Workshop: Designing a Minibinder for a Nucleoside Hydrolase Domain

The target is an inosine/uridine-preferring nucleoside hydrolase domain-containing protein from Bacillota. The binder is a 64-residue minibinder.

Target sequence: MTQRPFIIDCDTGTDDAIALMAAFGCPEIKVRAVTSVNGNVREEYTSANNLNLMEYLGIDVEVSRGATLPFYPRGNYYGTTHGRTGLGDVDLPDAQHSSFSKDMAPEVIRRIAAEENGELELLVVGPMTNIAIALSLYPQLKEQIKHIWFMGGAVKGGNVTSTAEFNIWVDPVAAKIVTESGIPLTMVGLDVTEKAVLGRKEEKELREYGSKASVLTADILEYMFKRCQGGGEDALMHDALALAAAVIPECLTCKETFLDVECRGEYTAGHTVTDLRGRMGKKPNASVAVELSLDIFKDWLVECIKRCGKA

Starting binder sequence: GVTPEEVVEYKKKYPKLFKKVPKDFYKQNGGLGFSPEEMELYLYRLQMNLVNMLKHKEAFDENN

The predicted pose of the binder on its target:
């Protein structure tokens, strides 16, 4: 009975927190560490959210601070989407007994990759800055990391710009370093994550279940519904769908492709180039999720959240 | 803002870490398609990221 070892690198935000709770409810994986990164909010908030969440849930796991700025800095882009601290209007108590790792995220990744002897997988649900720093400092990681699952990019379109998805747009240089690494990659981009909804039915079920994780998830979902202008009832689980790609792959259809990242274009910086038709003559280096079976995903996600914190 | 003086300071404070910064980045990363000037900028930003991370870690540890 061997669990798959994971590090989860995240810019904890609203849906990041839900993805974390789901991951700790997955019997298939062992979360070795949670590494924090600048993204949805400043790293000081993302790392605090991670530490506070783990203590609130009674989860004993290494939590590290990480990169505070992208390689290619952009002006101030922090909005109010995730609330002031990144968790919407949810107030977690500050951790009283837990402390951050003495190691920063790139060192945590190096150490655990070595300990896991080629079996370590990464779930990356924020900008890829920590992974790119780790690969730059410790090139042996190219042989030690088994797979990278990431939330980011899009085959078509974007969200922060017409051509770019937020996680890639924040740090396109980091993403390009990862796509060139030779590590097996799966991109879970907007093409499927914009369909990955939970609604009021799931909120009610989780709230009635009554565990700390399920009630916290329901509270985050309620915040997300309020942001849906005009009384919408759908909350997008971008980051949890990237976890689902690793754990319950039958909920997604993926295609192999050559994948690269545009770093320079005035209109296209942060675009994920997915050569699905094979026009560029390049060897495939990634899988891209192109279809979602929503009911499978929703049922799996709710059950993972219910299991979170039962130990 | 990380200053050039802070980069020098932190290289002295954490010499083992900064020794890991690639010396021949262009040769090792020719697949990225970066020019020598772009590689120089990347290496500078890598070092700034390390300093910035370490500064935030030190400030947090002092307060907690």
């Amino acid at each position: 009975m061997t669990q798959r070892p994971f590090i989860i690198d995240c810019d904890t935000g609203t849906d990041d927190a839900i993805a974390l709770m789901a991951a700790f409810g997955c019997p298939e994986i062992k979360v070795r560490a949670v590494t924090s990164v600048n993204g949805n909010v400043r790293e000081e908030y993302t790392s605090a959210n991670n530490l506070n969440l783990m203590e609130y849930l009674g989860i004993d796991v290494e939590v590290s601070r990480g990169a505070t700025l992208p390689f290619y800095p952009r002006g101030n882009y922090y909005g109010t989407t995730h609330g002031r601290t990144g968790l919407g209007d949810v107030d977690l108590p500050d951790a009283q007994h837990s402390s951050f790792s003495k190691d920063m995220a790139p060192e945590v990744i190096r150490r655990i990759a070595a300990e896991e002897n080629g079996e370590l997988e990464l779930l990356v649900v924020g900008p890829m800055t920590n992974i790119a720093i780790a690969l730059s400092l410790y090139p042996q990681l190219k042989e030690q990391i088994k797979h990278i699952w990431f939330m980011g990019g899009a085959v078509k379109g974007g969200n922060v710009t017409s051509t770019a998805e937020f996680n890639i747009w924040v740090d396109p240089v980091a993403a390009k370093i990862v796509t060139e690494s030779g590590i097996p990659l799966t991109m879970v981009g907007l093409d499927v994550t914009e369909k990955a909804v939970l609604g009021r039915k799931e909120e009610k079920e989780l709230r009635e279940y009554g565990s700390k994780a399920s009630v916290l998830t329901a509270d985050i979902l309620e915040y997300m519904f309020k942001r849906c202008q005009g009384g919408g009832e759908d909350a997008l689980m971008h980051d949890a769908l990237a976890l689902a790609a690793a754990v319950i792959p039958e909920c997604l259809t993926c295609k192999e492709t050559f994948l690269d990242v545009e770093c320079r274009g005035e209109y296209t910086a942060g675009h994920t180039v997915t050569d699905l038709r094979g026009r560029m003559g390049k060897k495939p280096n990634a899988s891209v999720a192109v279809e979602l079976s929503l009911d499978i995903f929703k049922d799996w996600l709710v059950e993972c959240i219910k299991r979170c914190g039962k130990a | 803002g990380v200053t050039p003086e802070e980069v020098v300071e932190y290289k002295k404070k954490y010499p083992k870490l900064f020794k890991k910064v690639p010396k021949d980045f262009y040769k090792q990363n020719g697949g990225l398609g970066f020019s020598p000037e772009e590689m120089e900028l990347y290496l500078y930003r890598l070092q700034m990221n390390l300093v910035n991370m370490l500064k935030h870690k030190e400030a947090f540890d002092e307060n907690n």

The site on the target combines helices and loops. Its helical part offers nonpolar I133, L137 and P139 beside polar S136, with V173, K176, I177 and E180 on a neighboring helix. A loop from R65 to P73 adds T68, L69, F71 and Y72. M104 and P106 lie at one edge, R264 at another.

In the starting design, the binder's third helix carries most of the interface. Y42, R45 and L46 meet the target's F71, L50 meets L137, and M53 meets A67, M104 and P106. E38 forms a salt bridge with R264. The second helix adds K20 and P22, and the loop between these helices adds L32, G33 and F34.

Everything said here about structure or binding comes from computer prediction, not from laboratory measurement. Each candidate is the template, meaning the best design so far, with one or more replacements.

1. What does a negative charge do at position 20? The replacement is K20->D, on the binder's second helix. In the template, K20 lies against the target's L137 and Y138.
Prediction: the candidate is expected to be a weaker binder, so the template keeps K20. D20 only grazes L137, and the binder's F34 loses its contact with K176. Aspartate's shorter side chain probably covers less of this surface than lysine's long one.

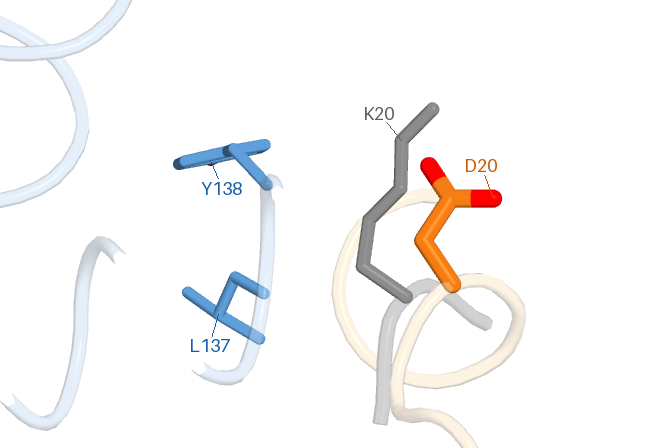
Close-up of K20->D, with the old side chain in gray, the new one in orange and the target's L137 and Y138 in blue. Dashes in these pictures mark polar contacts in a single prediction; some don't hold up in repeat predictions, and the text doesn't count them.

2. Can a ring replace a small amide at position 52? The replacement is N52->H, on the third helix, where N52 hydrogen-bonds to the target's T68.
Prediction: the replacement is predicted to strengthen binding, and H52 enters the template. H52 keeps the hydrogen bond and also rests against T68 and L69. The larger side chain probably covers more of the loop. Elsewhere, the binder's F34 gains contacts with C263 and R264, and R45 gains one with Y72.

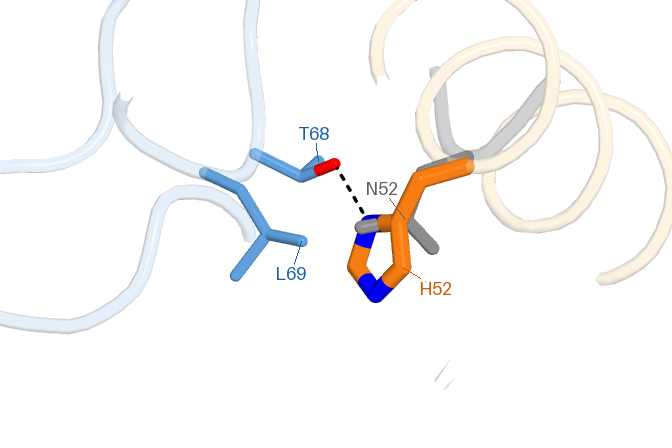
Close-up of N52->H beside the target's T68 and L69.

3. Does position 52 need a polar side chain? The replacement is H52->L. It takes away a residue that hydrogen-bonds to the target's T68 and touches T68 and L69.
Prediction: affinity is expected to stay about the same, and the template retains H52. L52 meets M104 instead, a nonpolar contact that may make up for the lost hydrogen bond. The whole binder also settles into a somewhat different placement, so the comparison is not purely local.

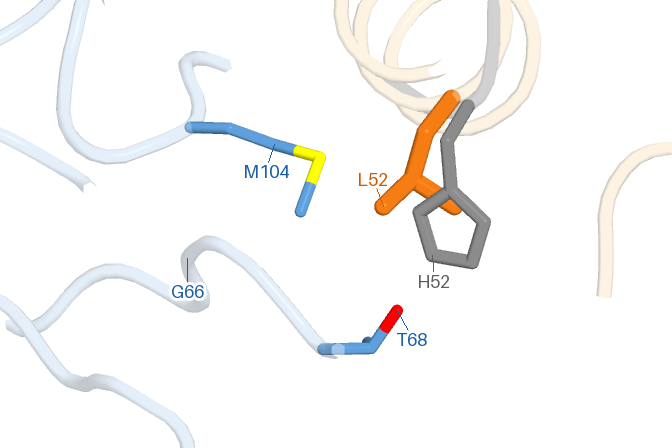
Close-up of H52->L, with the old binder laid onto the new pose and the target's G66, T68 and M104 drawn.

4. How does an amide fare where the binder faces a leucine? The replacement is L50->Q, on the third helix, where L50 sits against the target's L137.
Prediction: the replacement is expected to reduce affinity, and L50 stays in the template. Q50 still touches L137, but a polar side chain is probably a poorer partner for this nonpolar one. The binder's placement moves as well, and K20, L32 and F34 each lose a contact, so the cause may not lie at position 50 alone.

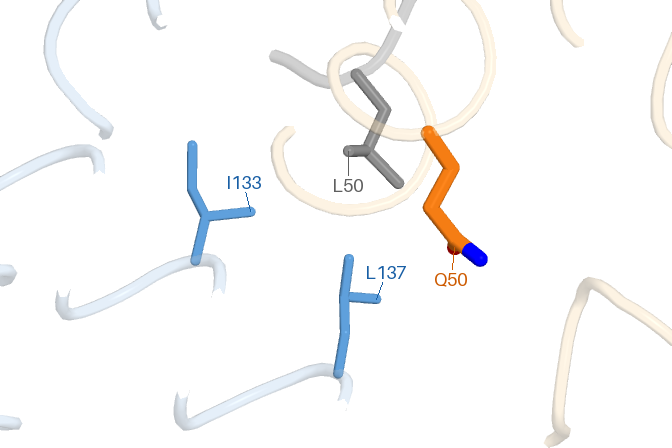
Close-up of L50->Q beside the target's I133 and L137.

5. Can an uncharged side chain serve at position 45? The replacement is R45->M, on the third helix. R45 hydrogen-bonds to the backbone of the target's F71 and touches F71 and Y72.
Prediction: the predicted effect is positive, and M45 joins the template. M45 gives up the hydrogen bond and lies against L69 and F71. Its long, flexible, nonpolar chain may suit these two residues. The binder's P22 and F25 also gain contacts, with S136 and F71, while Y42 loses its hydrogen bond to S136.

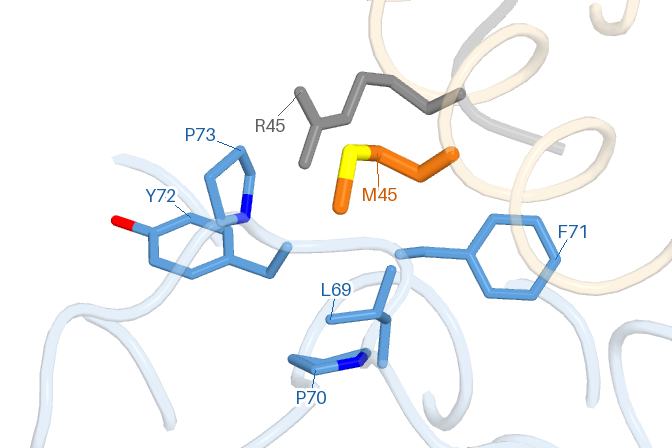
Close-up of R45->M beside the target's L69, P70, F71, Y72 and P73.

6. Does the first residue of the chain matter? The replacement is G1->M, in a loop where G1 has no lasting contact with the target.
Prediction: the candidate is predicted to bind more weakly, and the template is unchanged. M1 does not reach the target either. Contacts shift elsewhere, with some gained by E38, N49 and M53 and others lost by P22 and H56, but they do not explain the result.

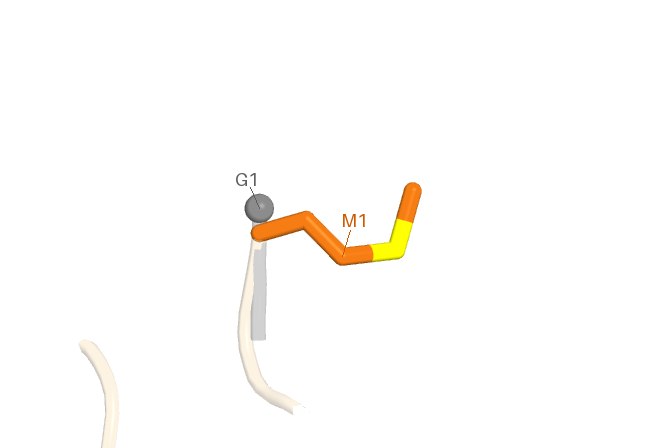
Close-up of G1->M, with the old binder laid onto the new pose and no target residue close enough to be drawn.

7. Is there room for a large aromatic ring at position 33? The replacement is G33->F, in the loop before the third helix. The backbone of G33 hydrogen-bonds to the target's R264.
Prediction: the predicted effect is negative, so G33 remains. F33 loses that hydrogen bond and makes only a slight contact with R264. The bulk of phenylalanine is a likely reason, since its ring gains no firm partner in return. The binder's F34 also loses its contact with K176.

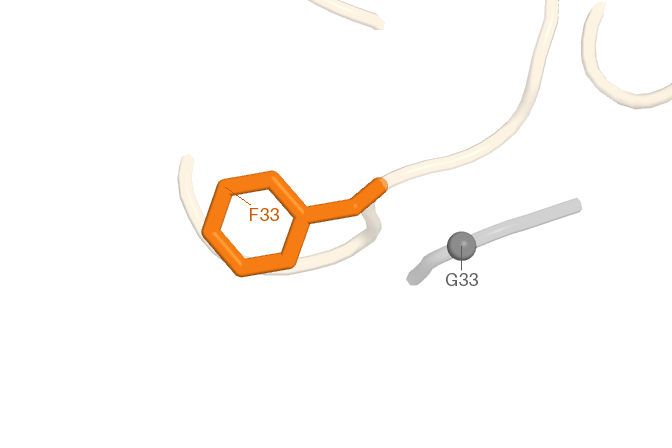
Close-up of G33->F, with no target residue close enough to be drawn.

8. What happens when positions 29 and 45 change together? The replacements are N29->Y/M45->R. N29, on the second helix, has only slight contact with the target's K142, I177 and E180, while M45 lies against L69 and F71.
Prediction: the pair is predicted to strengthen binding, and both Y29 and R45 enter the template. Y29 hydrogen-bonds to S136 and meets I177. R45 touches L69, F71 and P73 and hydrogen-bonds to the backbone of P70, F71 and Y72. Added polar contacts may help, but the gain cannot be assigned to either replacement.

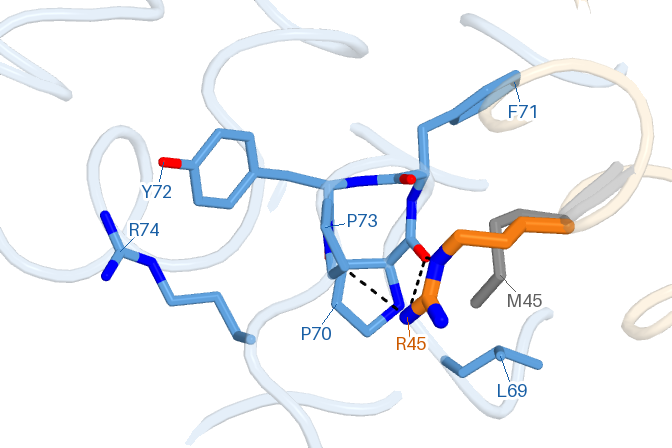
Close-up of M45->R beside the target's L69, P70, F71, Y72, P73 and R74.

9. Can tyrosine and isoleucine stand in for neighbors on the third helix? The replacements are R45->Y/L46->I. R45 has the contacts just described, and L46 touches the target's F71 and I133.
Prediction: the pair is expected to reduce affinity by a large margin, and the template keeps R45 and L46. Y45 still meets L69, F71 and P73 but makes none of arginine's hydrogen bonds, and I46 no longer reaches I133. Both losses may contribute, and this candidate cannot separate them.

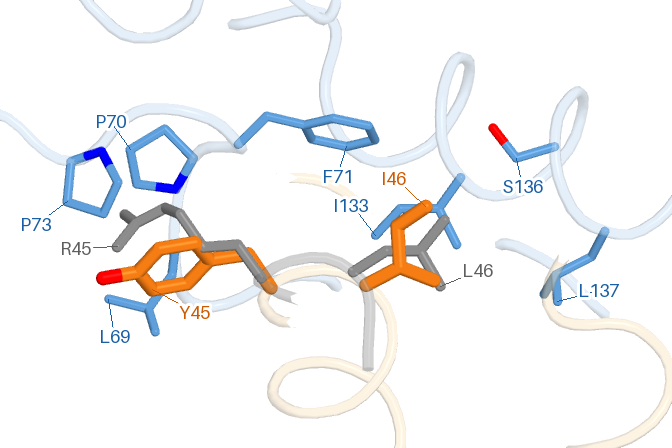
Close-up of R45->Y/L46->I beside the target's L69, P70, F71, P73, I133, S136 and L137.

10. What do new side chains do at positions 49 and 57? The replacements are N49->H/K57->L, both on the third helix. N49 touches the target's A67, L69 and I133 and hydrogen-bonds to T68 and to the backbone of T68 and L69. K57 lies along K102.
Prediction: the candidate is expected to be a weaker binder, and N49 and K57 stay. H49 meets P106 and I133 and hydrogen-bonds to E107, while L57 still touches K102. The lost hydrogen bonds to the loop may matter, though the two replacements are not tested apart.

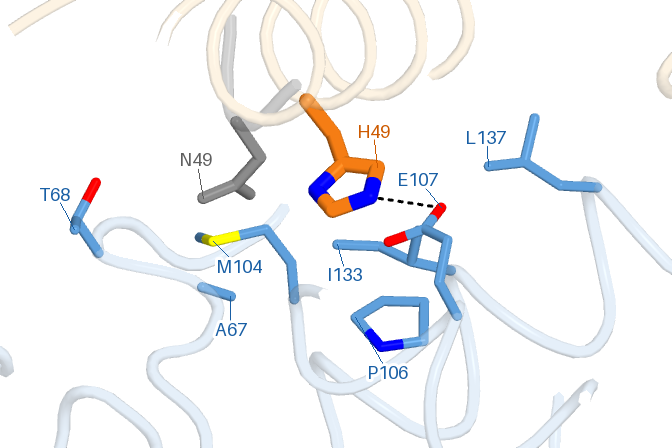
Close-up of N49->H beside the target's A67, T68, M104, P106, E107, I133 and L137.

11. Does charge matter at position 47? The replacement is Q47->E, on the third helix, where Q47 has no lasting contact with the target.
Prediction: no real change in binding is predicted, and the template keeps Q47. E47 has no lasting contact either, which fits the flat result.

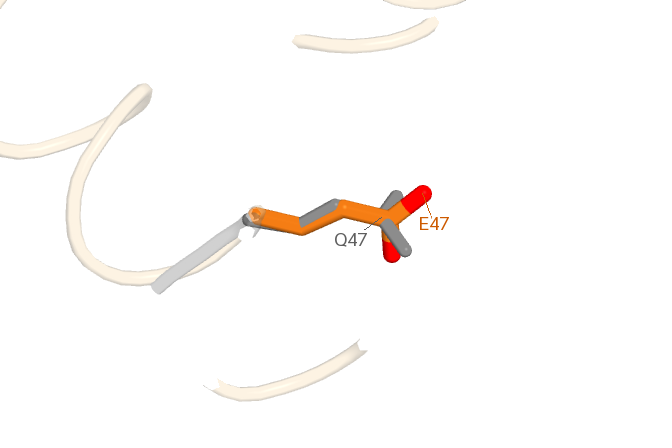
Close-up of Q47->E, with no target residue close enough to be drawn.

12. What follows from reversing a charge at position 23? The replacement is K23->E, on the second helix, where K23 has no lasting contact with the target.
Prediction: the replacement is expected to enhance affinity, and E23 joins the template. E23 itself makes no lasting contact. Nearby, the binder's V21 meets L137, Q28 hydrogen-bonds to K142 and Y29 touches S136, while K20 and P22 lose their contacts. These changes do not clearly explain the gain.

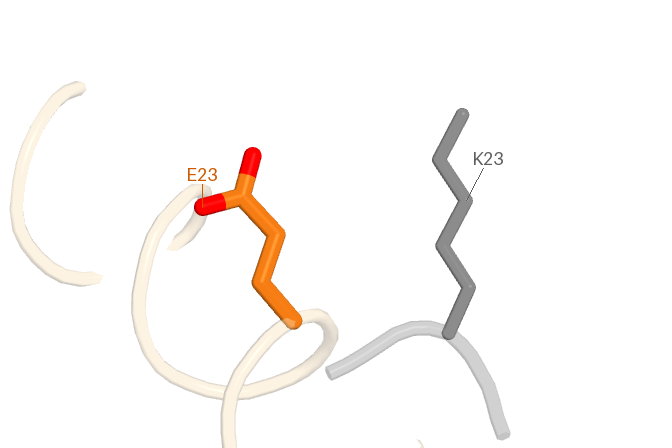
Close-up of K23->E, with the old binder laid onto the new pose and no target residue close enough to be drawn.

13. Is a nonpolar side chain enough at position 45 in this template? The replacement is R45->L. R45 touches the target's L69, F71 and P73 and hydrogen-bonds to the backbone of P70, F71 and Y72.
Prediction: the candidate is predicted to bind more weakly, and R45 stays. L45 keeps only the contact with F71. Leucine is shorter than arginine and cannot form those side-chain hydrogen bonds, which probably accounts for the drop.

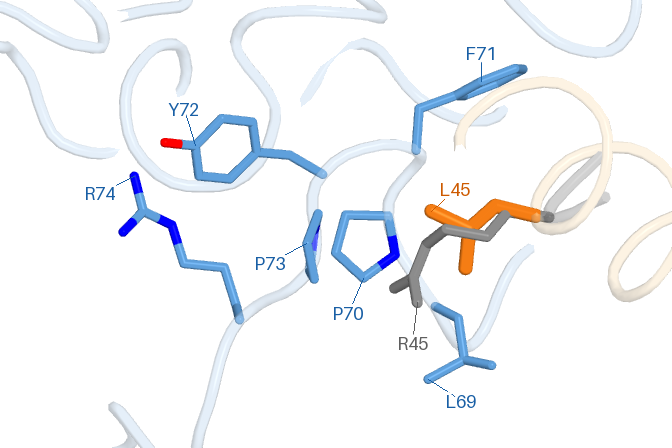
Close-up of R45->L beside the target's L69, P70, F71, Y72, P73 and R74.

14. Can a flexible amide take the place of the ring at position 52? The replacement is H52->Q, where H52 rests against the target's T68 and M104.
Prediction: the two designs are expected to bind about equally well, and H52 stays. Q52 touches the same two residues and adds a hydrogen bond to T68. Similar coverage of the surface may explain the similar result.

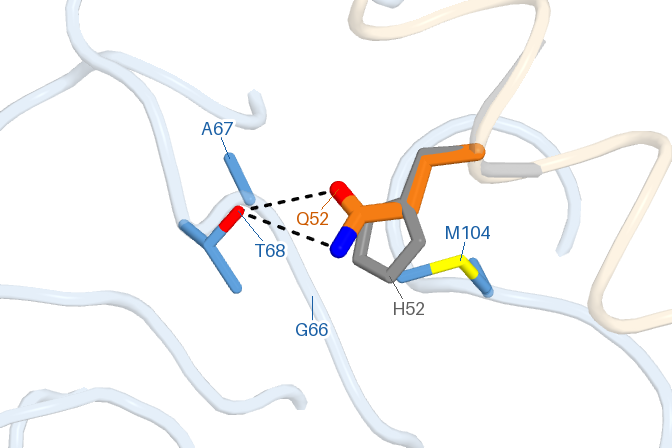
Close-up of H52->Q beside the target's G66, A67, T68 and M104.

15. Does position 29 depend on its tyrosine? The replacement is Y29->M, on the second helix. Y29 hydrogen-bonds to the target's S136 and touches S136 and I177.
Prediction: binding is predicted to be much the same, and the template keeps Y29. M29 loses S136 but still meets I177, a nonpolar contact that may be enough here. The binder's Q28 also changes its contacts around S136 and P139.

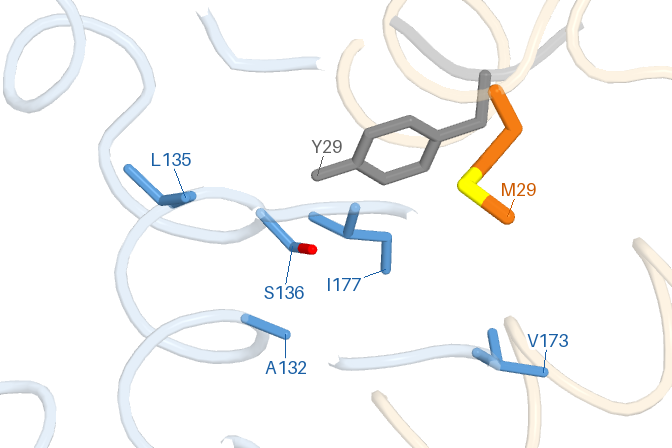
Close-up of Y29->M beside the target's A132, L135, S136, V173 and I177.

16. Does a larger aromatic ring help at position 42? The replacement is Y42->W, on the third helix, where Y42 meets the target's F71 and V173.
Prediction: the predicted effect is close to neutral, and Y42 stays. W42 keeps both contacts and adds Y72 and P73, while the binder's R45 loses its hydrogen bond to the backbone of Y72. Gain and loss may roughly cancel.

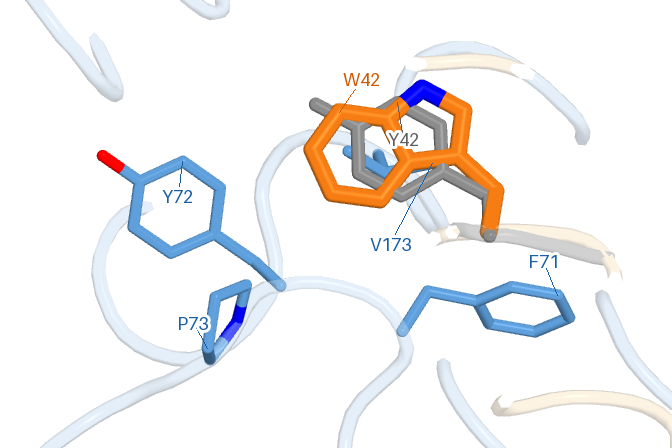
Close-up of Y42->W beside the target's F71, Y72, P73 and V173.

17. Can a shorter nonpolar side chain fill position 32? The replacement is L32->V, in the loop before the third helix, where L32 lies against the target's K176 and E180.
Prediction: the replacement is predicted to weaken binding by a wide margin, and L32 stays. V32 touches E180 but not K176, perhaps because valine is shorter. The binder's placement also shifts, and V21 and Q28 lose contacts, so the local change is probably not the whole story.

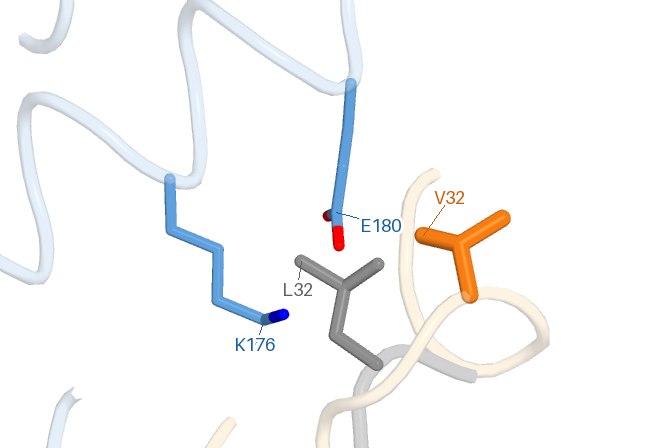
Close-up of L32->V beside the target's K176 and E180.

The best design overall is therefore the template that includes K23->E, N29->Y and N52->H, with the original R45 restored. It is predicted to bind far more strongly than the starting design, and its interface is modelled with confidence. Whether it binds in reality is unknown.

Final binder sequence: GVTPEEVVEYKKKYPKLFKKVPEDFYKQYGGLGFSPEEMELYLYRLQMNLVHMLKHKEAFDENN

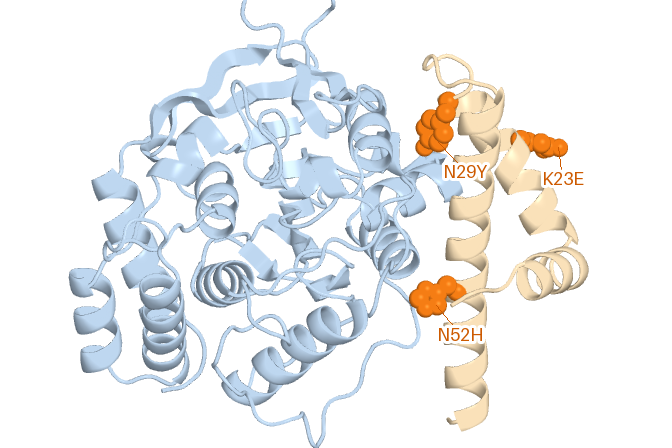
The whole final complex, with the target in pale blue, the binder in pale orange and the side chains that differ from the start as orange spheres.

What this target wants from a binder

The predictions favor a third helix whose side chains match a mostly nonpolar surface with polar edges. Position 45 faces the target's L69 to P73 loop. Arginine does well there, combining contact along its chain with hydrogen bonds to the loop's backbone. Methionine also did well in an earlier template, but leucine is predicted to be weaker, and tyrosine fell far behind when paired with I46. Position 42 accepts tyrosine or tryptophan against F71. Position 50 favors leucine over glutamine against L137. Position 52 accepts histidine, leucine or glutamine, and histidine is preferred to the smaller asparagine. Asparagine seems to suit position 49, although its only rival was tested alongside a second replacement.

In the loop before that helix, the predictions favor leucine at 32 and glycine at 33, so trimming the first or enlarging the second is best avoided. On the second helix, tyrosine and methionine look equal at 29, and both can meet I177. Whether either beats asparagine on its own is untested. Glutamate is favored at 23 for reasons the contacts do not show, and aspartate is disfavored at 20.

Charge pairs also belong to the final interface: the binder's E38 with the target's R264, and K57 with D103. Keeping them is sensible, though neither pair has been tested by itself. Finally, a position without contacts is not always a free choice. Position 47 tolerates a change, but changes at 1 and 23 shift the predicted outcome.